The target is a pentapeptide repeat-containing protein from Cyanophyceae, possibly shown here as a single domain: MIYQPNNSISIGGNAIGNNISAGGNIQGSPKSVVGGGSSEFNERQQLKSDLQEVQNILFTLRTEKPDISQSQEVAKLTRETSKPLQERLINAFVAGGKTAIEEFLDIPYVNVVVAAIEGWNS
The starting binder, a nanobody (VHH) numbered sequentially along the chain shown: DVQLVESGGGLVQPGGSLRLSCAASESPFSRYLYAWYRQGPGEQRELVAVIFSSGTIKYADSVKGRFTISRDNAKNMVYLLMSNLRPEDTAVYYCNRDPRGPWGQGTQVTVSS

Backbone model:
């Protein structure tokens, strides 16, 4: 999955026009014809929301325990975020690398969030 | 390492107002959260307000409704507008983007009749 940082609208083609699964399902088919542009917008908004949730957890944690280690932060994120959230972050990272993640994070949190995703994906 | 410079503190009567400023000298200013903290005499430093790069804002319960945090990305400035000040707001106020430090000198706010 490849994120685009701009807010452009993708036109959903008809189900037949995409090269692969006319009326097909879901799972990463090369083209989704139903709501394609809307689906990409929703995925980007979901990723933004996920990363804001992660960042809020980390901000709270660093405020309460300024001497907390990175490994403790990763452990806390692992416990306090859902598996679907973790999977979405993994998928975004695999598709677009650090750049896909850092767009939605304040700089002090980029490295620890990347470390968490790398640990989840191992 | 870059330090944030706080200013705008002073002596004010209860019920008064002050605007604190925090100047950042580095880019990319817009990619950082900024937070105001305060430390009263003999107290631990506590969070007052935070503004994330997304524009999301959070306040400590003790200042909600009285204080307003804002940022100006074009001028690399963060502000804290303090209204209806009380003696318990007396503290050194610090601006920071990482609660782990480093911390600047802060700016003193004293609320006294």
């Amino acid at each position: 999955m490849i994120y685009q940082p701009n807010n452009s609208i993708s036109i959903g083609g008809n189900a037949i026009g995409n090269n692969i699964s006319a009326g097909g399902n879901i799972q990463g088919s090369p083209k989704s014809v139903v709501g394609g542009g809307s689906s990409e917008f929703n995925e980007r908004q979901q990723l933004k929301s996920d990363l804001q949730e992660v960042q809020n957890i980390l901000f709270t944690l660093r405020t309460e325990k300024p001497d907390i280690s990175q490994s403790q932060e990763v452990a806390k994120l692992t416990r306090e975020t859902s598996k679907p959230l973790q999977e979405r972050l993994i998928n975004a990272f695999v598709a677009g690398g650090k750049t896909a993640i850092e767009e939605f994070l304040d700089i002090p949190y980029v490295n620890v969030v990347v470390a968490a995703i790398e640990g989840w994906n191992s | 390492d870059v330090q944030l410079v706080e200013s705008g503190g002073g002596l004010v009567q209860p019920g008064g107002s002050l605007r604190l400023s925090c100047a950042a000298s580095e880019s990319p200013f817009s990619r950082y959260l900024y937070a105001w903290y305060r430390q009263g005499p003999g107290e631990q430093r506590e969070l007052v307000a935070v503004i994330f790069s997304s524009g999301t804002i959070k306040y400590a319960d003790s200042v909600k409704g009285r204080f307003t945090i804002s940022r100006d990305n074009a001028k690399n400035m963060v502000y804290l507008l303090m209204s209806n000040l009380r003696p318990e707001d007396t503290a050194v106020y610090y601006c920071n983007r990482d609660p782990r430090g480093p911390w600047g000198q802060g700016t003193q706010v004293t609320v006294s009749s």
Every structure and every binding outcome below comes from computed interface predictions; none has been measured.

The first mutant carries F52N/R97Y. In the baseline, here the starting design, F52 lies in CDR2 and packs on the target's Q55 and F59, while R97 in CDR3 only grazes P108. If F52N/R97Y is introduced, the predicted verdict for binding is a large impairment, and the baseline stays as it is. N52 now forms a hydrogen bond to the target's Q52, Y97 still only grazes P108, and the modelled pose shifts. A likely reason is that a small polar side chain cannot replace the aromatic surface that F52 lays against F59, although the two edits are not separated.

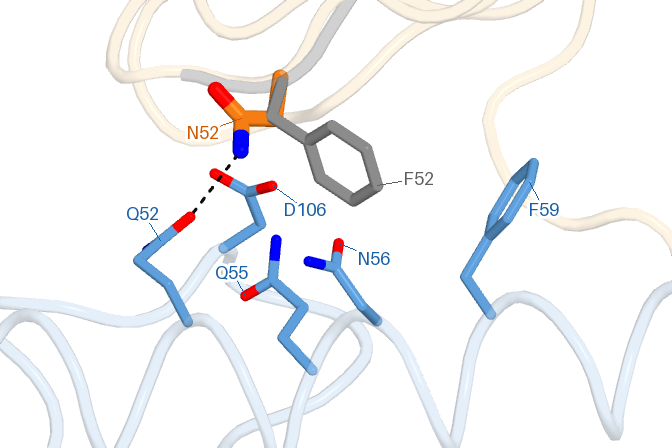
Close-up of F52N, with the old side chain in gray, the new one in orange and the target's residues, including Q52, Q55 and F59, in blue. The close-ups each come from a single predicted structure, whose polar contacts are dashed; the description keeps to bonds found in a majority of the models.

The next mutant, D98R/R100L, changes two CDR3 residues. D98 has no steady contact with the target. R100 packs on the target's R62 and P66, with its positive charge close to the like charge of R62. Modeling suggests that, upon D98R/R100L, the binder loses much of its affinity for the target, so neither edit is kept. The model gives no trustworthy placement for the new side chains. Removing the like charge at position 100 does not rescue the pair; one possibility is that the new arginine at 98 brings positive charge back to the neighbourhood of R62.

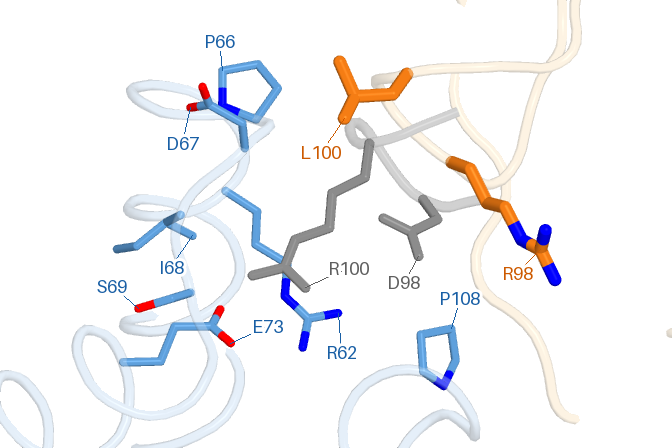
Close-up of D98R and R100L near the target's R62 and P66.

S53P is a single edit in CDR2. S53 makes two kinds of hydrogen bond to the target's D106, one from its backbone and one from its side chain. Predicted outcome of S53P: it strongly destabilizes the complex with the target, and serine stays in the baseline. No reliable pose shows what P53 does instead. Proline has no backbone N–H and a restricted backbone, so the likeliest loss is the backbone hydrogen bond to D106.

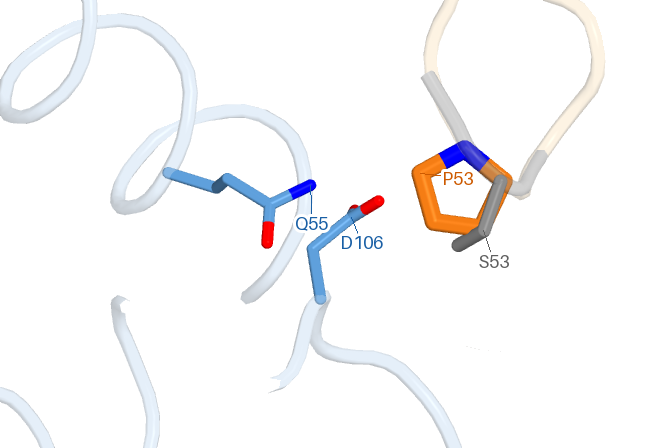
Close-up of S53P, with the mutant laid onto the earlier design's pose, beside the target's Q55 and D106.

The A35V/F52P mutant pairs a CDR1 edit with one in CDR2. A35 lightly touches the target's F59, and F52 packs on Q55 and the same F59. Set against the baseline, A35V/F52P is predicted to be far worse, and the baseline is again unchanged. The model places neither new side chain with confidence. Proline lacks the aromatic ring of F52, which may weaken the contact with F59, but any share owed to A35V cannot be told apart.

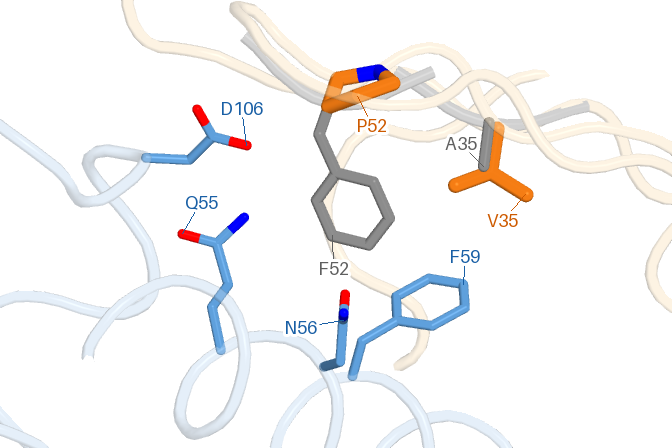
Close-up of A35V and F52P near the target's Q55, F59 and D106.

Y32R/L33F alters two neighbours in CDR1. Y32 packs on the target's I107 and P108. L33 packs on F59 and Y109, and its backbone hydrogen-bonds to D106. Due to Y32R/L33F, the interaction is predicted to be reinforced, and both edits pass into the new baseline. F33 keeps the backbone bond and the packing on F59 and Y109, and adds contact with D106 and P108. R32, by contrast, only skims D106, I107 and P108. The pose shifts as well: F52 and T56 now pack on the target's Q52, P99 reaches P66, and R100 no longer sits close to R62. The larger aromatic side chain at 33 is a plausible source of the gain, but the pair alone does not prove it.

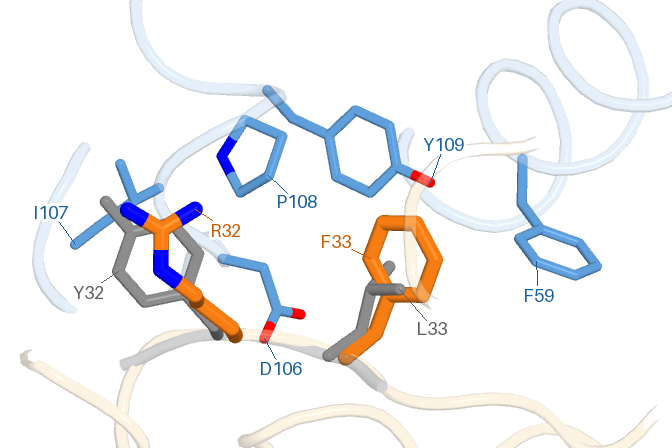
Close-up of Y32R and L33F beside the target's F59, D106, I107, P108 and Y109.

R32Y puts the original tyrosine back at position 32 while F33 stays. In the baseline, R32 makes only slight contact with the target's D106, I107 and P108. Comment attached to R32Y: it seems to help binding, by prediction, and the edit is carried forward. Y32 packs on I107 and P108 again, at the cost of a contact between P28 and I107, and the pose shifts. An aromatic ring probably suits these two hydrophobic residues better than a charged, flexible chain. This baseline differs from the starting design only by L33F, so the predicted gain over the start now belongs to that edit.

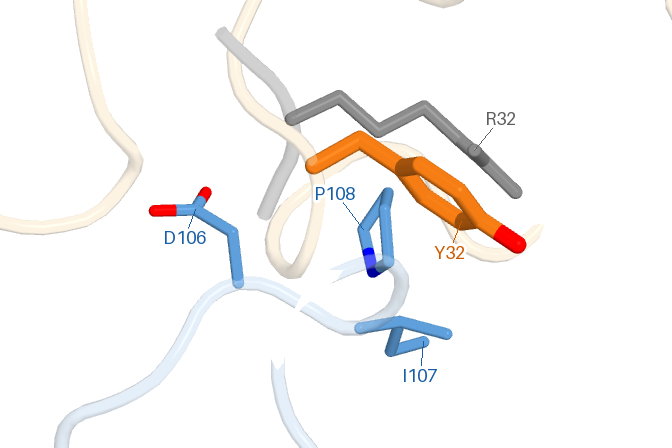
Close-up of R32Y beside the target's D106, I107 and P108.

F52V/S53K changes two adjacent CDR2 residues. F52 packs on the target's Q52, Q55 and F59, and S53 hydrogen-bonds to D106 through both backbone and side chain. If F52V/S53K is introduced, the predicted verdict for binding is a large impairment, and neither edit is retained. The new side chains have no dependable placement. Valine offers a smaller surface than phenylalanine and no ring, which may cost contact at F59. Lysine's charge is opposite to that of D106, yet this does not save the pair.

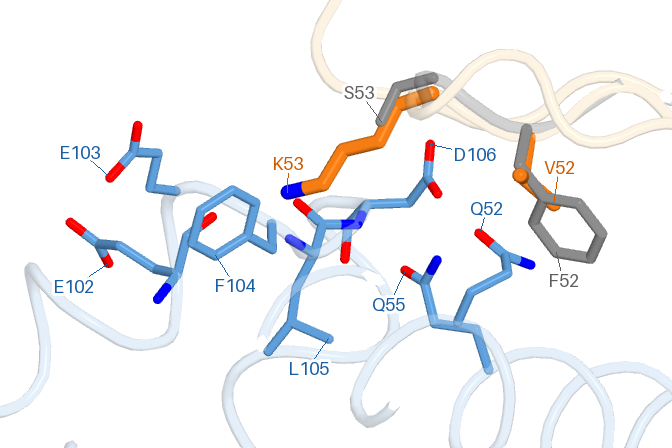
Close-up of F52V and S53K, with the mutant laid onto the earlier design's pose, near the target's Q52, Q55 and D106.

The Y32N/A35Y/K58I mutant spans CDR1 and CDR2. Y32 packs on the target's I107 and P108, A35 packs on F59, and K58 just brushes N56. Modeling suggests that, upon Y32N/A35Y/K58I, the binder loses much of its affinity for the target, and the baseline holds. None of the three replacements is placed reliably. Asparagine is small and polar, a poor match for I107 and P108, but the bulk added at 35 could matter as much, and the three edits are not resolved.

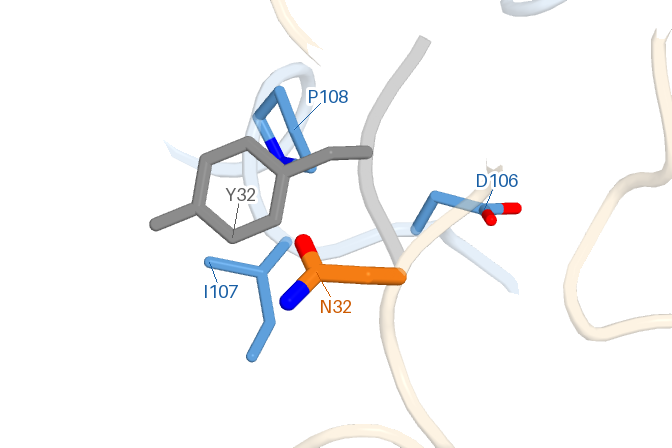
Close-up of Y32N beside the target's D106, I107 and P108.

Y32F removes only the hydroxyl group of the CDR1 tyrosine that packs on the target's I107 and P108. Predicted outcome of Y32F: it leaves the complex with the target essentially unchanged, and the baseline keeps tyrosine. F32 packs on the same two residues, though the pose shifts somewhat. The ring, rather than the hydroxyl, probably does the work here.

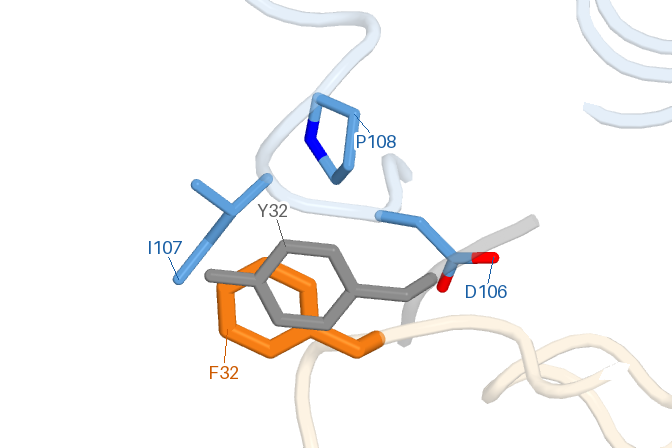
Close-up of Y32F beside the target's D106, I107 and P108.

S54L/T56S/K58N rewrites three CDR2 positions at once. S54 hydrogen-bonds to the target's Q52, T56 packs on that same Q52, and K58 barely reaches N56. Set against the baseline, S54L/T56S/K58N is predicted to be better, and all three edits are carried forward. L54 gives up the bond to Q52 and packs on K48 and F104. S56 stays on Q52, while N58 packs on I16 and hydrogen-bonds to N56. Elsewhere, L47 gains I11 and F52 gains D106, while F33 loses its packing on D106. The added hydrophobic contact at 54 and the polar match between N58 and N56 both fit the gain, but no single edit can claim it.

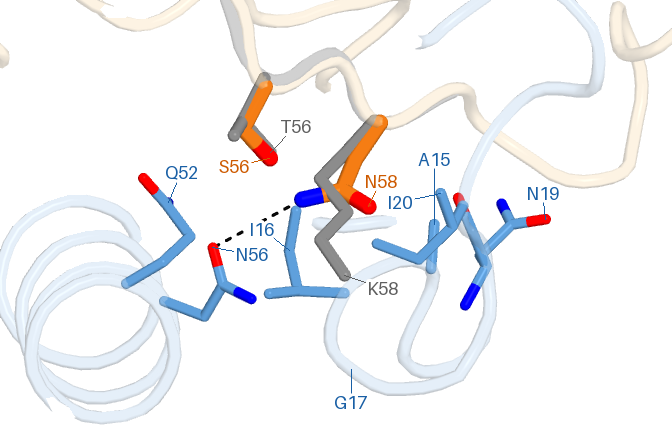
Close-up of T56S and K58N, with the old binder laid onto the new pose, near the target's I16, Q52 and N56.

P99F replaces a CDR3 proline that packs on the target's R62, T63 and P66. Due to P99F, the interaction is predicted to be severely undermined, and proline stays. F99 packs only on T63. The pose shifts, F33 regains D106, and several framework contacts disappear: Y37 with I9, and the backbone hydrogen bonds of R45 and L47 with S10. Phenylalanine is bulkier and its backbone is freer than proline's, so it may not hold the loop in the same place.

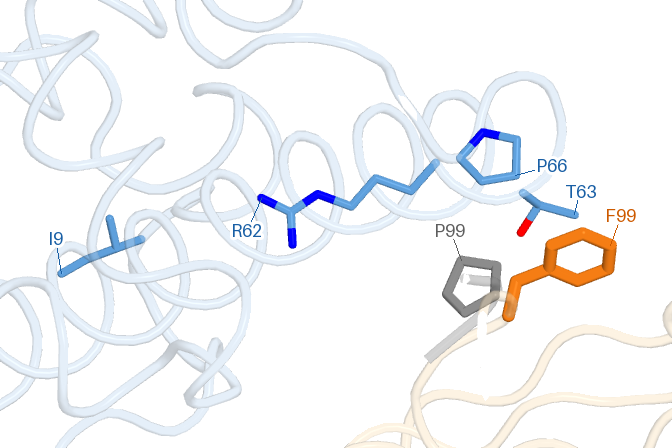
Close-up of P99F near the target's I9, R62, T63 and P66.

P99L tests a smaller hydrophobic side chain at the same position, where P99 packs on the target's R62, T63 and P66. Comment attached to P99L: it seems to hurt binding badly, by prediction, and the baseline is unchanged. L99 keeps R62 and T63 and adds F59, but loses P66. The pose shifts, and the same framework contacts with I9 and S10 vanish. Good local packing is evidently not enough; proline's rigidity may be what matters.

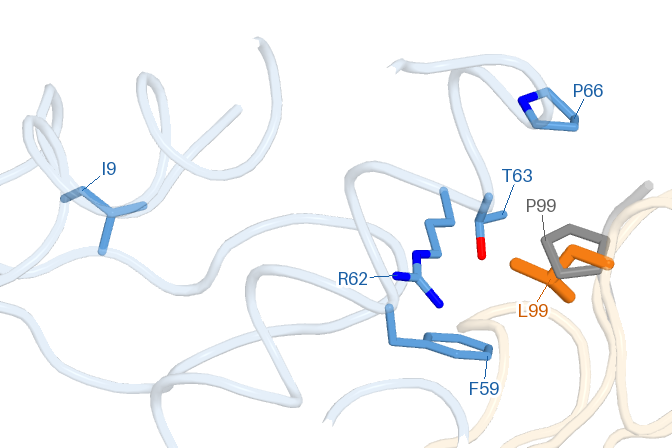
Close-up of P99L near the target's I9, F59, R62, T63 and P66.

F33N/S56I joins a CDR1 edit to one in CDR2. F33 packs on the target's F59 and Y109 and makes its backbone hydrogen bond to D106; S56 packs on Q52. If F33N/S56I is introduced, the predicted verdict for binding is impairment, and neither edit is adopted. N33 keeps the backbone bond and gains a hydrogen bond to Y109, but no longer packs on F59. I56 touches S21 and Q52, while F52 loses Q52. Exchanging an aromatic side chain for a polar one beside F59 is a likely cost, with the share of S56I unknown.

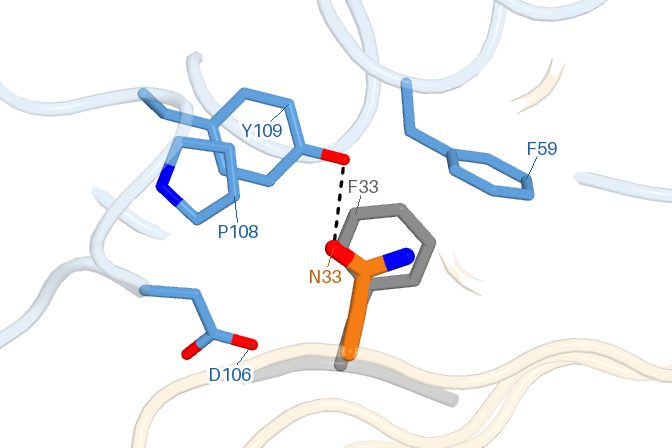
Close-up of F33N beside the target's F59, D106 and Y109.

S56G/N58H/R100P reaches from CDR2 to CDR3. S56 packs on the target's Q52, N58 packs on I16 and hydrogen-bonds to N56, and R100 packs on P66. Modeling suggests that, upon S56G/N58H/R100P, the binder loses much of its affinity for the target, so the baseline remains. G56 hardly meets Q52. H58 packs on I16 and I20 without the bond to N56, and P100 still packs on P66. The neighbouring P99 loses R62 and T63. Several contacts weaken together, and the result cannot be assigned to one edit.

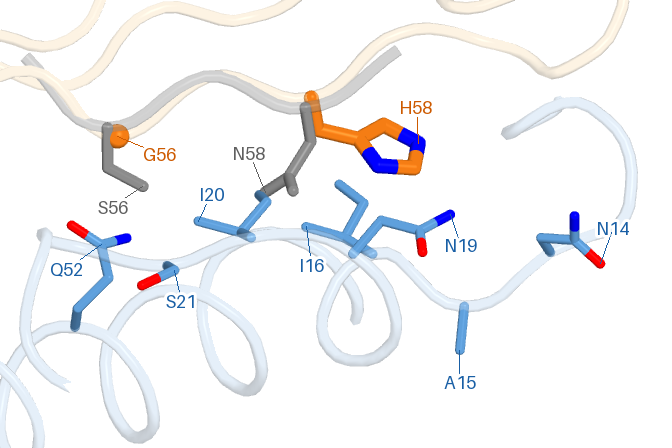
Close-up of S56G and N58H near the target's I16, I20 and Q52.

G55V/Y59M changes two CDR2 residues with little direct role: G55 has no steady contact with the target, and Y59 only brushes A15 and N19. Predicted outcome of G55V/Y59M: it destabilizes the complex with the target, and the baseline is kept. Neither V55 nor M59 makes a steady contact. The pose shifts, F52 gains Y109, and the framework contacts of Y37 with I9 and of R45 and L47 with S10 are lost. The effect appears indirect, and the contacts do not show which edit causes it.

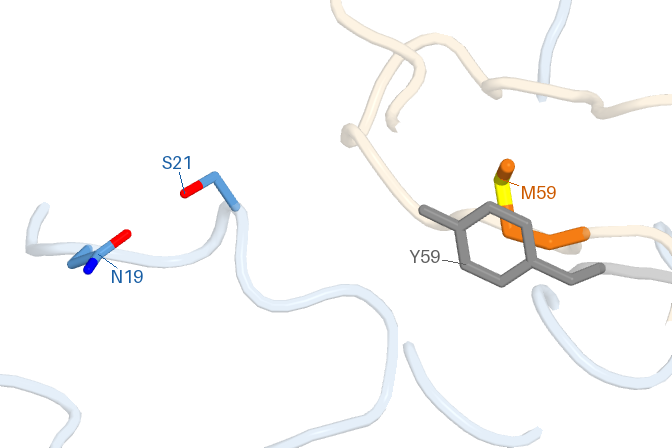
Close-up of Y59M near the target's N19 and S21.

N58F/P99V combines CDR2 and CDR3. N58 packs on the target's I16 and hydrogen-bonds to N56, and P99 packs on R62, T63 and P66. Set against the baseline, N58F/P99V is predicted to be worse, and both original residues stay. F58 packs on I11, I16 and N19 but has no bond to N56. V99 touches I9 and P66, giving up R62 and T63. R100 again lies close to the like-charged R62, L47 loses I16, and F52 loses Q55. Valine lacks proline's rigidity, which may contribute, but the two edits are not separated.

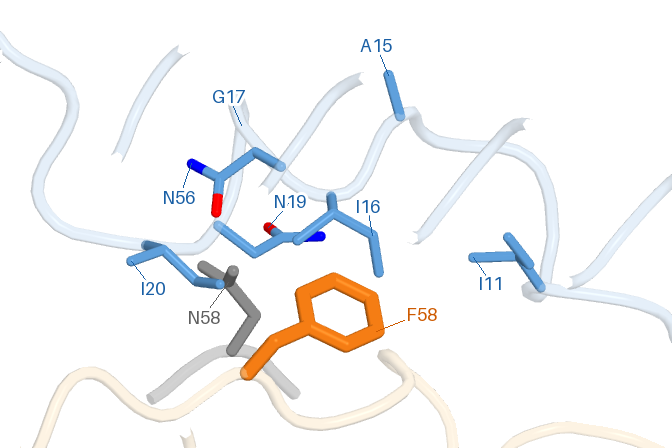
Close-up of N58F near the target's I11, I16, N19 and N56.

Y32W/L54F/N58F enlarges three side chains. Y32 packs on the target's I107 and P108, L54 on K48 and F104, and N58 on I16, with a hydrogen bond to N56. Due to Y32W/L54F/N58F, the interaction is predicted to be severely undermined, and the baseline stands. W32 holds the same two residues, F54 adds E103 and L105 to its contacts, and F58 packs on I16 and N19 without the bond to N56. F52 loses Q55 and D106. Contact at 54 actually grows, so local packing does not explain the size of the loss; added bulk may disturb the neighbours.

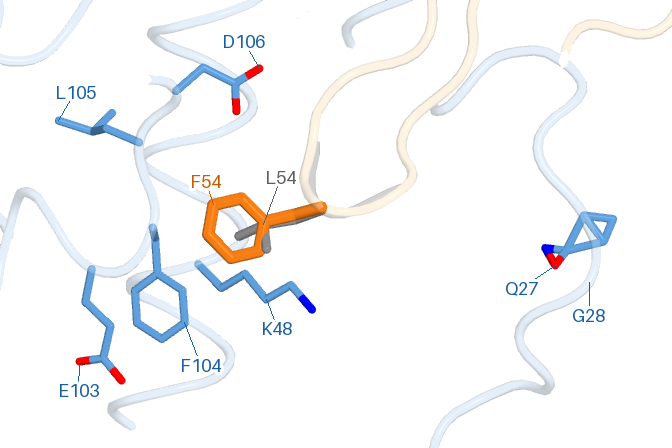
Close-up of L54F near the target's K48, E103, F104 and L105.

F33N/A35F alters two CDR1 residues that share a neighbour. F33 packs on the target's F59 and Y109 and hydrogen-bonds through its backbone to D106, and A35 also packs on F59. Comment attached to F33N/A35F: it seems to hurt binding badly, by prediction, and the baseline is untouched. The new side chains are not placed reliably. The pair moves the aromatic ring from 33 to 35, where a small residue sat, and F59 may not accommodate that exchange.

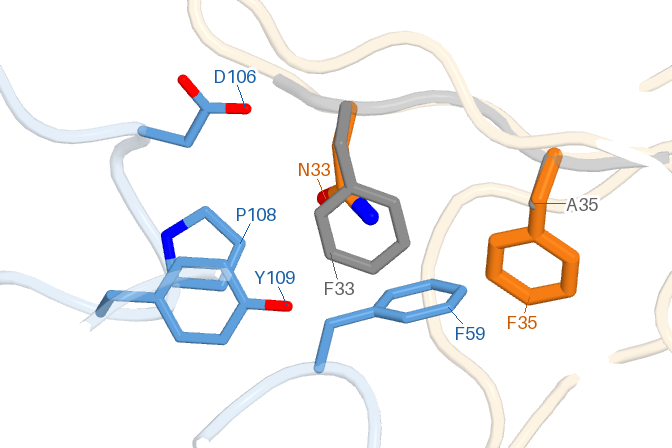
Close-up of F33N and A35F, with the mutant laid onto the earlier design's pose, beside the target's F59, D106 and Y109.

S53A trims the CDR2 serine that hydrogen-bonds to the target's D106 through both backbone and side chain. If S53A is introduced, the predicted verdict for binding is essentially no change, and the baseline keeps serine. A53 retains the backbone hydrogen bond to D106 and loses only the side-chain one. The hydroxyl therefore seems dispensable in the model.

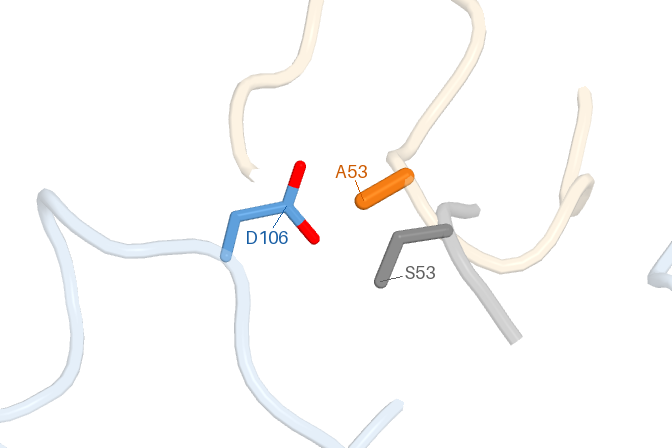
Close-up of S53A beside the target's D106.

The overall best is the baseline that S54L/T56S/K58N creates. It differs from the starting design by L33F, S54L, T56S and K58N, and is predicted to bind far better than that start: DVQLVESGGGLVQPGGSLRLSCAASESPFSRYFYAWYRQGPGEQRELVAVIFSLGSINYADSVKGRFTISRDNAKNMVYLLMSNLRPEDTAVYYCNRDPRGPWGQGTQVTVSS

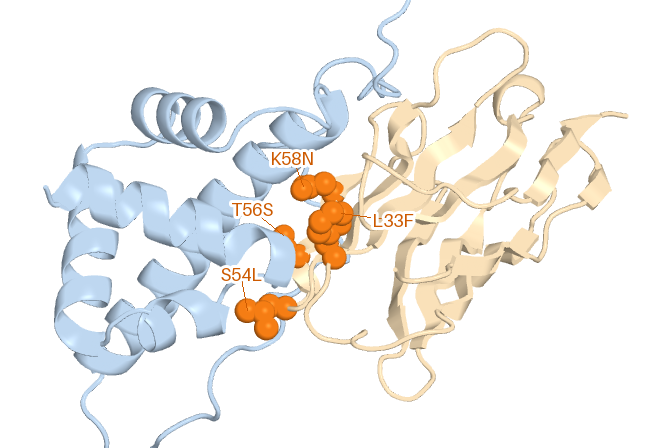
The whole final complex, with the target in pale blue, the binder in pale orange and the side chains that differ from the start as orange spheres.

Taken together, the predictions favor a binder that covers the target's F59 with aromatic and small hydrophobic residues. Position 33 prefers phenylalanine to leucine, and asparagine there appears only in losing pairs. Position 52 is best left as phenylalanine: asparagine, proline and valine all coincide with large losses, though always beside another edit. Alanine at 35 is the safe choice, since valine, tyrosine and phenylalanine occur only in losing combinations.

At I107 and P108, position 32 needs an aromatic ring; tyrosine and phenylalanine are equivalent, and arginine is poorer. At D106, position 53 needs a backbone free to hydrogen-bond, so serine or alanine serves and proline should be avoided. Position 99 calls for proline against R62, T63 and P66: phenylalanine and leucine each fail alone, and valine fails in a pair.

Leucine at 54, serine at 56 and asparagine at 58 work as a set, meeting K48 and F104, Q52, and I16 and N56 respectively; their separate worth is unresolved. Larger residues at 54 and 58 bring no predicted benefit in the combinations tried. Finally, the framework contacts with I9 and S10 deserve protection, because they vanish in several weaker mutants, even when the edited residue lies elsewhere.